Interviewer: The target is the Stress-response A/B barrel domain-containing protein from Dictyostelia, with this sequence: MSEQSLEHILFMQIKEDTSDTDIKRLTDCMEELKQLPGVLNISFGRNFSDRSGGYNWGYRVLFEKKSDLDFYGPHPIHEKLKAILNEVKSGPPLVCDYLVPKFPFNKY

The starting design is an antibody Fv: VH: QVQLVQSGAEVKKPGASVKVSCKAFGYTFTKYNIHWVRQAPGQGLEWVGWITESGRVAKYAQKFQGRVTMTRDTSISTAYMELSRLRSDDTAVYYCARNVDEGDKEYLDVWGQGTMVTVSS VL: DIQMTQSPSSVSASVGDRVTIACRASQDIIFFLNWYQQRPGKAPQLLIYAASNLQSGVPSRFSGSGSGTDFTLTINSLQPEDFATYYCQQNKFMPFTFGGGTKLEIK

A model of the two together, with the target as the first chain:
């Protein structure tokens, strides 16, 4: 009844002139973050919606449970990701955190 | 006990340069960006620029582009702002400030005491 | 650049009064607005972040509201230490511009 996963979603503002090399630095960190306990999935992609409001990238982490965010947040790999984001961001992200029923990983 | 301590007041002539230092105490220097903000006498706050945690990237307000350089030395937990080709309207108190950047939080939580830079002929 | 307009530029008030200070952005900044207090001769100090969230240690008589382009700082039951200059700052788009300030003076 209280078994819930956490959707951790960010709408990001990344400078339009950000190089492919810098995007790769971000995605390399995200691949490492996928290996952390409780991280069920990570996705990162260009926002192509007309209603983007200047938020040109989406970032999503699905956690097995809400407390997994507490381990993820201070983790050194996450601090590295944040440092790279600070080099390429044009402003802070919007954050959307909400609980969902647990679903099998990788089930379509 | 978290604090930023800046170098002392400077008096400069037009055309000179000034380099203000900002030493960090009581926190992990490399986890936070540093902003620089100035305030001319009797005037409001003006954002000058910022430098990232690593020091790899700095961004400046357009009016300072080409005249300001921000750096940091992680071995001594110190950030620097150098402003060149000084003119009288650069007379101001220059503040460094620590940037908190967590999720949708973005603000300057700890400020240095300020460094008065006076440019006079 | 986003222009931040504060009003009034100064206000005279007495201890115990309720004061409101307005800040308007030249374009939509959602809630990416901070409020700072600067006492005479001192560095600014953060009061409110993300339009309405009190920084740790800030008295509850301070509150912030607004979104989009129009924002308000409210001080309930003014205290002697609240006589200072107040600045809004937007942080949605670089450069992170400040308002012109509102000086709160003792009547």
């Amino acid at each position: 009844m209280s078994e819930q996963s956490l959707e951790h979603i960010l709408f990001m503002q990344i400078k339009e002139d950000t190089s492919d090399t810098d995007i790769k630095r971000l995605t390399d960190c995200m691949e490492e973050l996928k290996q952390l306990p409780g991280v069920l999935n990570i996705s990162f992609g260009r926002n192509f919606s007309d209603r983007s409001g200047g938020y040109n990238w989406g970032y999503r982490v699905l956690f097995e449970k809400k407390s997994d965010l507490d381990f993820y947040g201070p983790h050194p790999i996450h601090e590295k990701l944040k440092a790279i984001l600070n080099e390429v961001k044009s402003g802070p992200p919007l954050v959307c955190d909400y609980l969902v029923p647990k679903f099998p990983f990788n089930k379509y | 006990q978290v604090q930023l301590v800046q170098s002392g007041a400077e008096v400069k002539k037009p055309g000179a340069s000034v380099k203000v230092s900002c030493k960090a105490f009581g926190y992990t220097f490399t986890k936070y960006n540093i902003h620089w903000v100035r305030q001319a006498p009797g005037q409001g706050l003006e954002w000058v620029g910022w430098i990232t945690e690593s020091g790899r990237v700095a961004k400046y307000a357009q009016k300072f582009q080409g005249r300001v350089t921000m750096t940091r030395d992680t071995s001594i937990s110190t950030a620097y702002m150098e402003l060149s080709r000084l003119r009288s309207d650069d007379t101001a108190v220059y503040y460094c400030a620590r940037n908190v950047d967590e999720g949708d939080k973005e603000y300057l939580d700890v400020w240095g005491q300020g460094t008065m830079v006076t440019v006079s002929s | 650049d986003i222009q931040m307009t504060q009003s009034p530029s100064s206000v005279s008030a007495s201890v115990g009064d309720r004061v409101t200070i307005a800040c308007r952005a030249s374009q939509d900044i959602i809630f990416f607005l901070n409020w700072y207090q600067q006492r005479p001769g001192k560095a600014p100090q953060l009061l409110i972040y993300a339009a309405s969230n009190l920084q740790s240690g800030v008295p509850s008589r301070f509150s912030g509201s607004g979104s989009g382009t129009d924002f308000t700082l409210t001080i309930n039951s003014l205290q002697p230490e609240d006589f200072a200059t107040y600045y809004c700052q937007q942080n949605k788009f670089m450069p992170f511009t400040f308002g012109g300030g509102t000086k709160l003076e003792i009547k």

How does it sit on the target?

Designer: Every structure and outcome here is computed, and none rests on a binding measurement. Residues are numbered sequentially along each chain.

VH CDR-H2 covers the target's helical residues N86 and E87, with VH R56 forming a salt bridge to E87. In CDR-H3, VH D101 and E106 both pair with the target's loop residue K89. VL CDR-L1 supplies a hydrophobic face, with I30 against target Y55, F31 against target L94, and F32 against target P92 and L94.

Interviewer: What does VH K59H in CDR-H2 do?

Designer: It is strongly favored by the calculation and becomes the current lead. The lysine lies against target K15, putting two positive charges together. Histidine instead hydrogen-bonds to K15 and to the backbone of target N86. Trading repulsion for hydrogen bonds probably explains the gain. Elsewhere, VL F93 meets target Q13, while VH S54 loses its hydrogen bond to target E87.

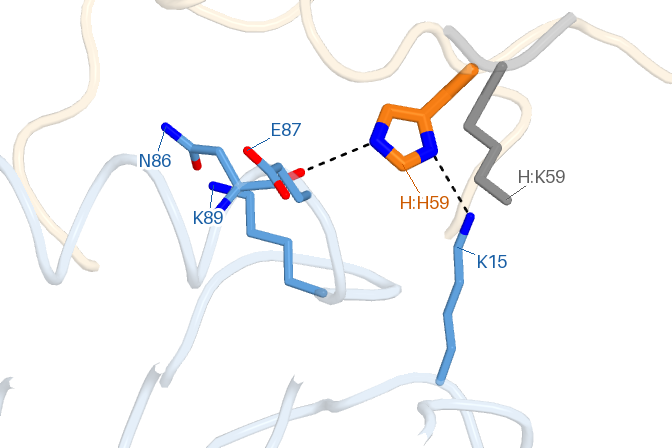
VH K59H, with the old side chain in gray, the new one in orange, and target K15, N86, E87 and K89 in blue. In every panel, a dashed line is a polar contact in that particular model; a bond that most other predictions lack is treated as absent in the text.

Interviewer: And VH R56E, in the same loop?

Designer: The calculation strongly disfavors it. Arginine rests on target E87 and forms a salt bridge there, despite the nearby positive charge of target R25. Glutamate hardly reaches E87 and presumably repels it. Pairing with E87 seems to matter more than avoiding R25, and arginine stays.

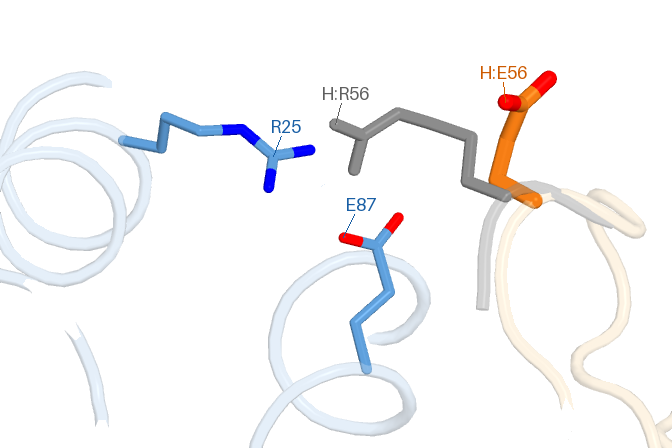
VH R56E beside target R25 and E87.

Interviewer: What about the neighboring swap, VH V57A?

Designer: The calculation is indifferent, so valine remains. Alanine still lies against target E87, although VH T52 loses its contact with that residue. The two extra carbons of valine appear to add little.

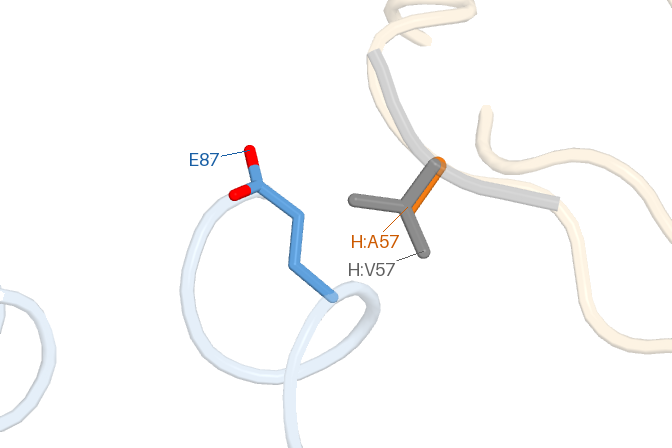
VH V57A next to target E87.

Interviewer: How does VL F32W in CDR-L1 fare?

Designer: It comes out about level with the current lead and is not kept. Tryptophan preserves the packing against target P92 and L94 and adds a hydrogen bond to target Y55. VL also gains hydrogen bonds to the target backbone at G53 and S90. However, VH D104 leaves target V95 and VH E106 loses its salt bridge to target K89, so gains and losses may cancel.

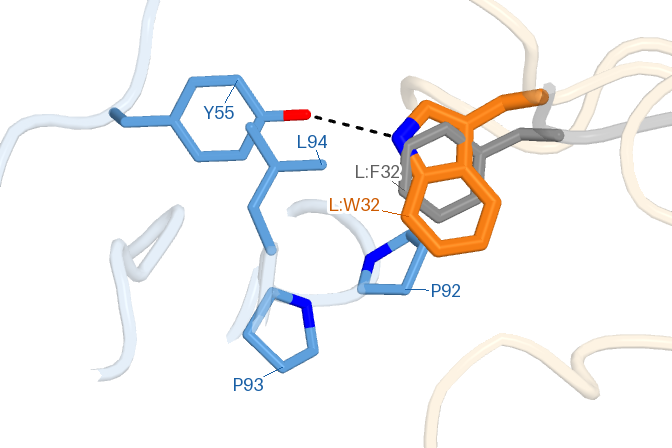
VL F32W with target Y55, P92, P93 and L94.

Interviewer: What happens with VL F96Y in CDR-L3?

Designer: This design is favored by the calculation and becomes the current lead. Phenylalanine has no consistent target contact, whereas tyrosine grazes target S90, G91 and P92. A backbone-to-backbone hydrogen bond also appears between VL M94 and target S90. The added hydroxyl may help the two loops settle together.

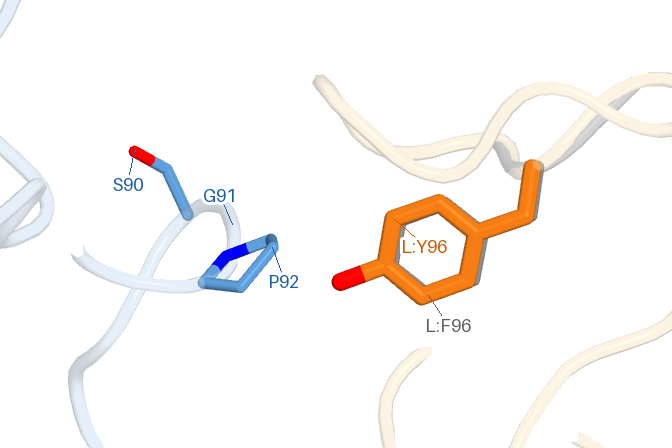
VL F96Y alongside target S90, G91 and P92.

Interviewer: And VH W50N in CDR-H2?

Designer: It is neither favored nor disfavored, and tryptophan stays. The large ring covers target N86 and K89, while asparagine makes no lasting contact. Its neighbors may compensate: VH E53 packs against target N86, and VH H59 leans on target K15 and moves its hydrogen bond from the backbone of N86 to that of E87.

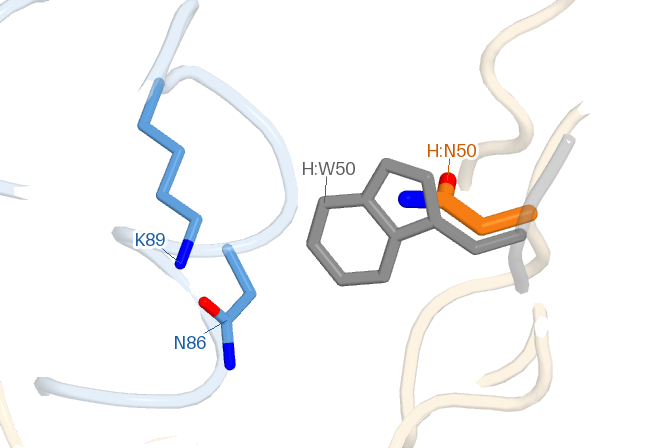
VH W50N near target N86 and K89.

Interviewer: What if VH H59K is combined with VL S52D in CDR-L2?

Designer: The pair is heavily disfavored by the calculation and dropped. Lysine gives up the histidine's hydrogen bonds to target K15 and N86 and its packing against target E87. VL M94 also loses its bond to target S90. VL position 52 has no steady contact either way. Given the earlier result for K59H alone, lysine is the likelier cause, though the aspartate is not assessed separately.

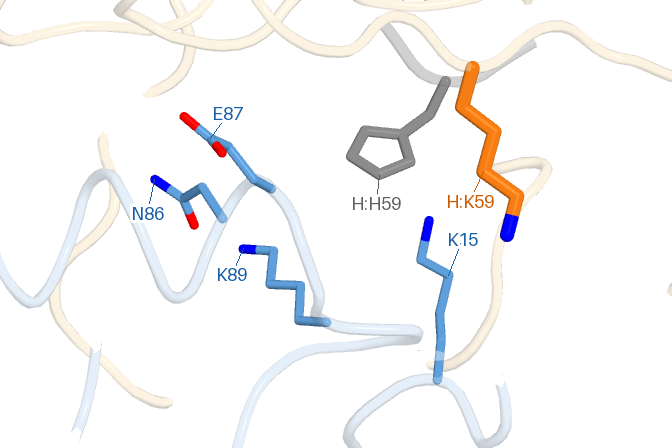
VH H59K among target K15, N86, E87 and K89.

Interviewer: How about VH G103R in CDR-H3?

Designer: The calculation disfavors it, so glycine remains. Glycine only brushes target P92 and P93, while arginine reaches target D97 and forms a salt bridge. That contact does not explain the result. Perhaps the loop needs glycine's flexibility or small size.

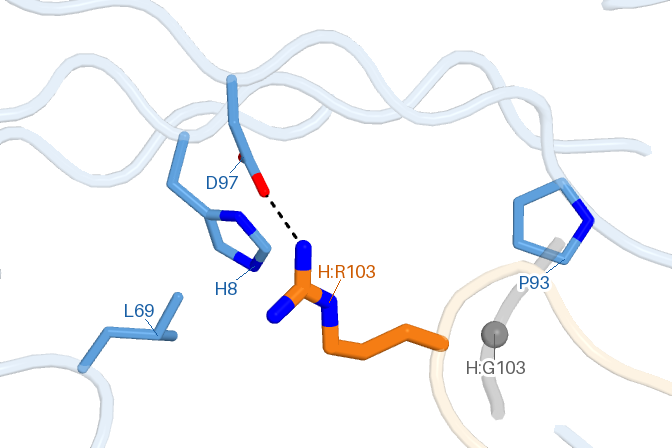
VH G103R with target H8, L69, P93 and D97.

Interviewer: What comes of VH E106R together with VL Y96H?

Designer: That design is strongly disfavored, and neither swap is kept. Its placement on the target is too uncertain to describe new contacts. In the current lead, VH E106 pairs with target K89 and rests against target P92, while VL Y96 skims the same loop. Arginine could repel K89, but the histidine may contribute too.

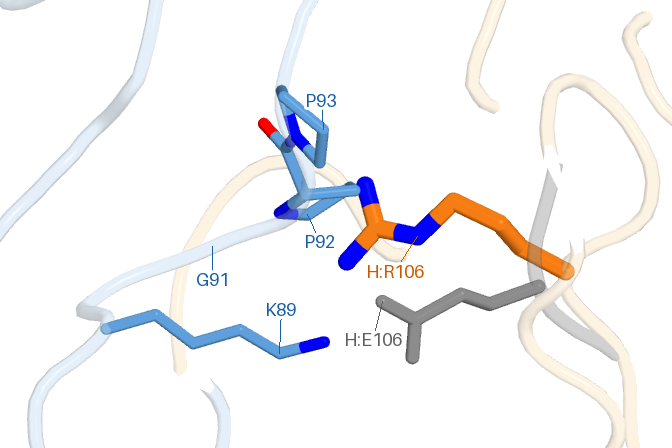
VH E106R, with the variant laid onto the earlier design's pose, near target K89, G91, P92 and P93.

Interviewer: And VH R56K with VH E106M?

Designer: The combination is disfavored by the calculation, leaving the current lead in place. Lysine remains close to target R25 but loses arginine's salt bridge and packing with target E87. Methionine loses glutamate's contacts with target K89 and P92. Either loss could matter, and a positive charge alone does not preserve the E87 pairing here.

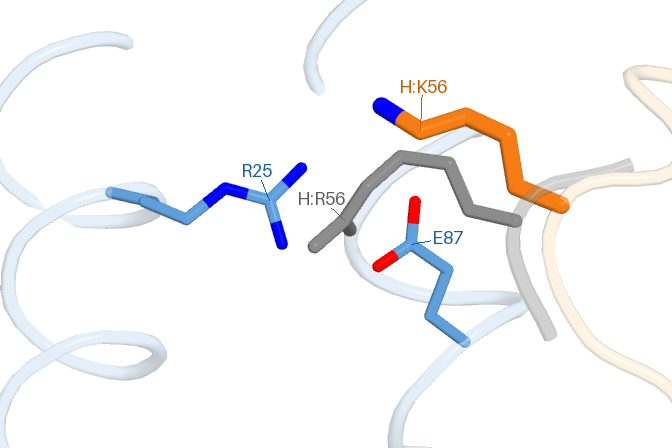
VH R56K shown with target R25 and E87.

Interviewer: What about VH E53Q in CDR-H2 with VL N91V in CDR-L3?

Designer: The calculation favors this design, and both swaps enter the current lead. Glutamine keeps the hydrogen bond to target N86 and adds packing against target A83, while VH D101 gains a hydrogen bond to N86. Valine, like asparagine before it, only grazes target P92. A neutral amide may suit the target helix better than an acid, but neither swap can take the credit alone.

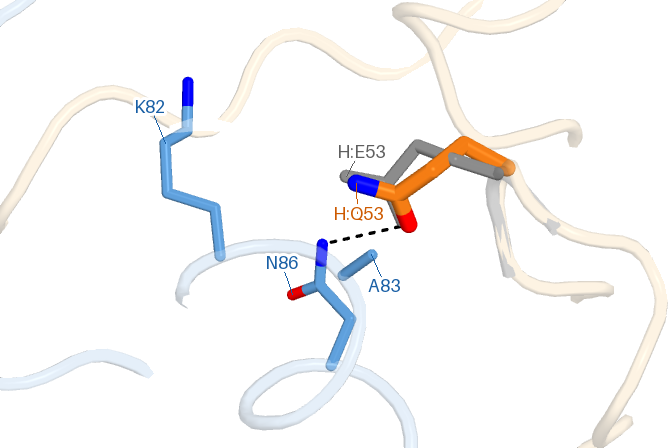
VH E53Q beside target K82, A83 and N86.

Interviewer: How does VH N33D in CDR-H1 compare?

Designer: It is disfavored, so asparagine stays. Both side chains touch target N86 only lightly, but VH D101 loses its hydrogen bond to that residue. An extra negative charge may disturb the polar arrangement around N86.

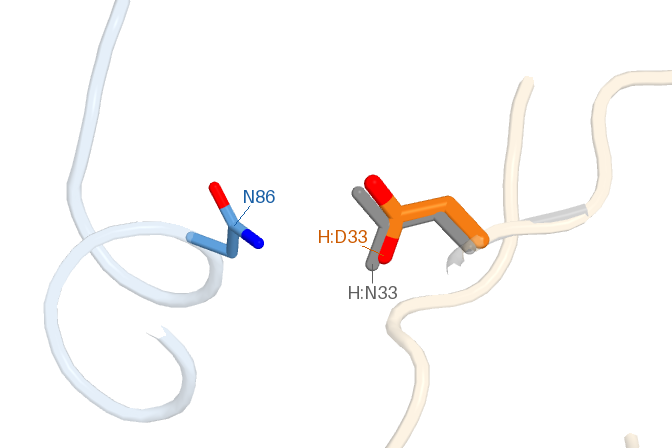
VH N33D next to target N86.

Interviewer: What does VH W50S do?

Designer: The calculation shows no real preference, and the current lead stands. Serine gives up the ring's packing against target N86 and K89, while VH S54 gains a hydrogen bond to target E87. Together with the asparagine design, this suggests that the tryptophan is replaceable despite its prominent contacts.

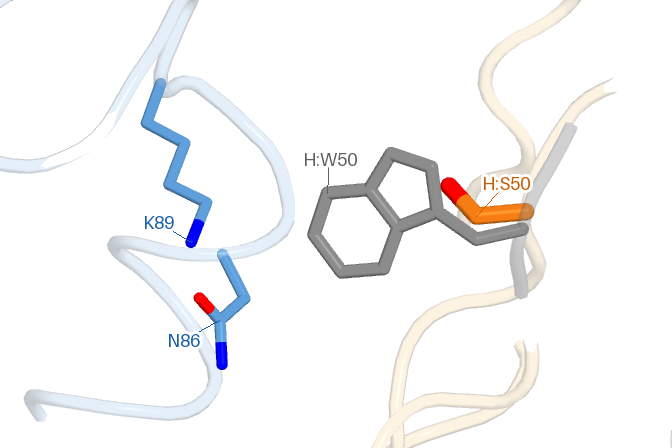
VH W50S with target N86 and K89.

Interviewer: And VH H59E paired with VH G103V?

Designer: They are disfavored by the calculation and set aside. Glutamate replaces the histidine's hydrogen bonds with a salt bridge to target K15. Valine nestles against target K82 and L85, and its backbone hydrogen-bonds to target K89. However, VH D101 loses its bonds to target N86 and K89, and VH W50 comes off N86. Those losses may outweigh the new contacts, though which swap causes them is unclear.

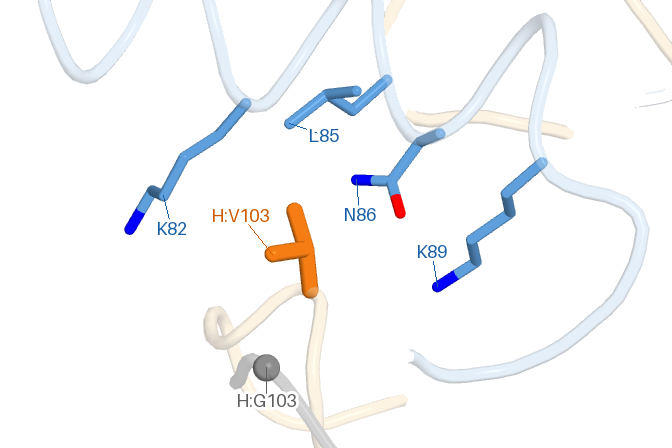
VH G103V, with the old binder laid onto the new pose, near target K82, L85, N86 and K89.

Interviewer: What happens with VH N33A and, in CDR-L3, VL M94S?

Designer: The calculation disfavors the pair, so neither is carried forward. Alanine loses the light touch on target N86. Methionine lies against target K89 and shares a backbone hydrogen bond with target S90, whereas serine merely brushes S90. VH D101 loses its bond to target N86, and VL K92 leaves target Q13 and Y55. New VH contacts with target D22, E79 and E87 apparently do not compensate. The two swaps' effects cannot be separated.

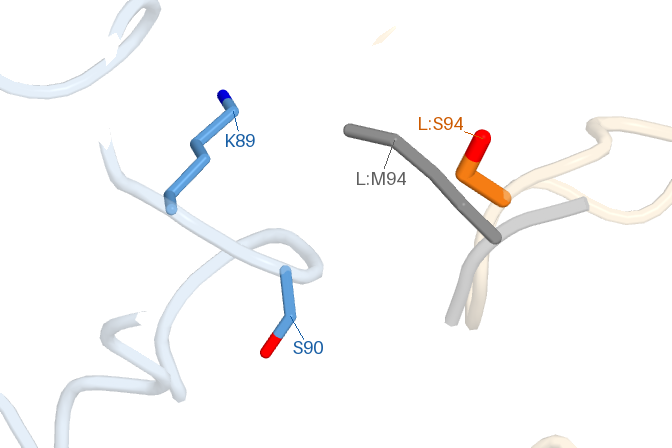
VL M94S beside target K89 and S90.

Interviewer: How about VL F93K, also in CDR-L3?

Designer: It is roughly neutral in the calculation, and phenylalanine stays. The ring skims target Q13 and S90, and lysine skims only S90, so this position seems peripheral. New hydrogen bonds from the VH D101 backbone to target K82 and from VL K92 to target Q13 bring no clear advantage.

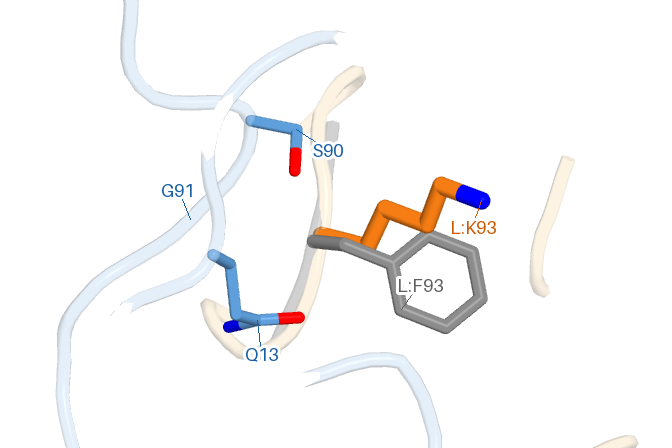
VL F93K near target Q13, S90 and G91.

Interviewer: Which design is best overall?

Designer: The one carrying VH E53Q and K59H with VL N91V and F96Y. The calculation strongly favors it over the start, and its interface is predicted with confidence. Its sequence is: VH: QVQLVQSGAEVKKPGASVKVSCKAFGYTFTKYNIHWVRQAPGQGLEWVGWITQSGRVAHYAQKFQGRVTMTRDTSISTAYMELSRLRSDDTAVYYCARNVDEGDKEYLDVWGQGTMVTVSS VL: DIQMTQSPSSVSASVGDRVTIACRASQDIIFFLNWYQQRPGKAPQLLIYAASNLQSGVPSRFSGSGSGTDFTLTINSLQPEDFATYYCQQVKFMPYTFGGGTKLEIK

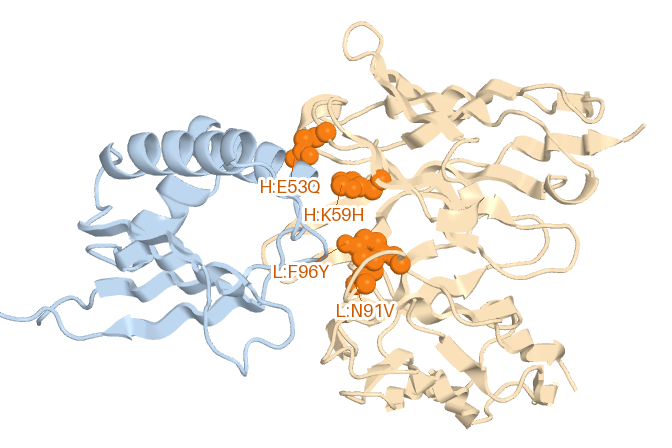
The whole final complex, with the target in pale blue, the binder in pale orange, and side chains that differ from the start as orange spheres.

Interviewer: What does this target want from a binder?

Designer: The predictions favor well-matched polar partners around target K15, N86, E87 and K89. The clearest preferences are histidine over lysine at VH 59, facing K15, and arginine at VH 56, pairing with E87. The best design also keeps acidic VH D101 and E106 beside K89, although D101 is never varied and E106 changes only alongside other swaps.

Along target S90 to L94, the predictions favor tyrosine over phenylalanine at VL 96. The modelled interface there also uses the backbone hydrogen bond of VL M94 and hydrophobic side chains at VL 30 to 32. Glutamine at VH 53 and valine at VL 91 are favored as a pair. VH 50 and 57 tolerate the smaller residues tried, VL 32 accepts tryptophan, and VL 93 accepts lysine.

The predictions argue against lysine facing target K15, an acid at VH 33 or 56, and arginine in place of VH G103. They also caution against counting on a new salt bridge, since several designs gain one and are still disfavored.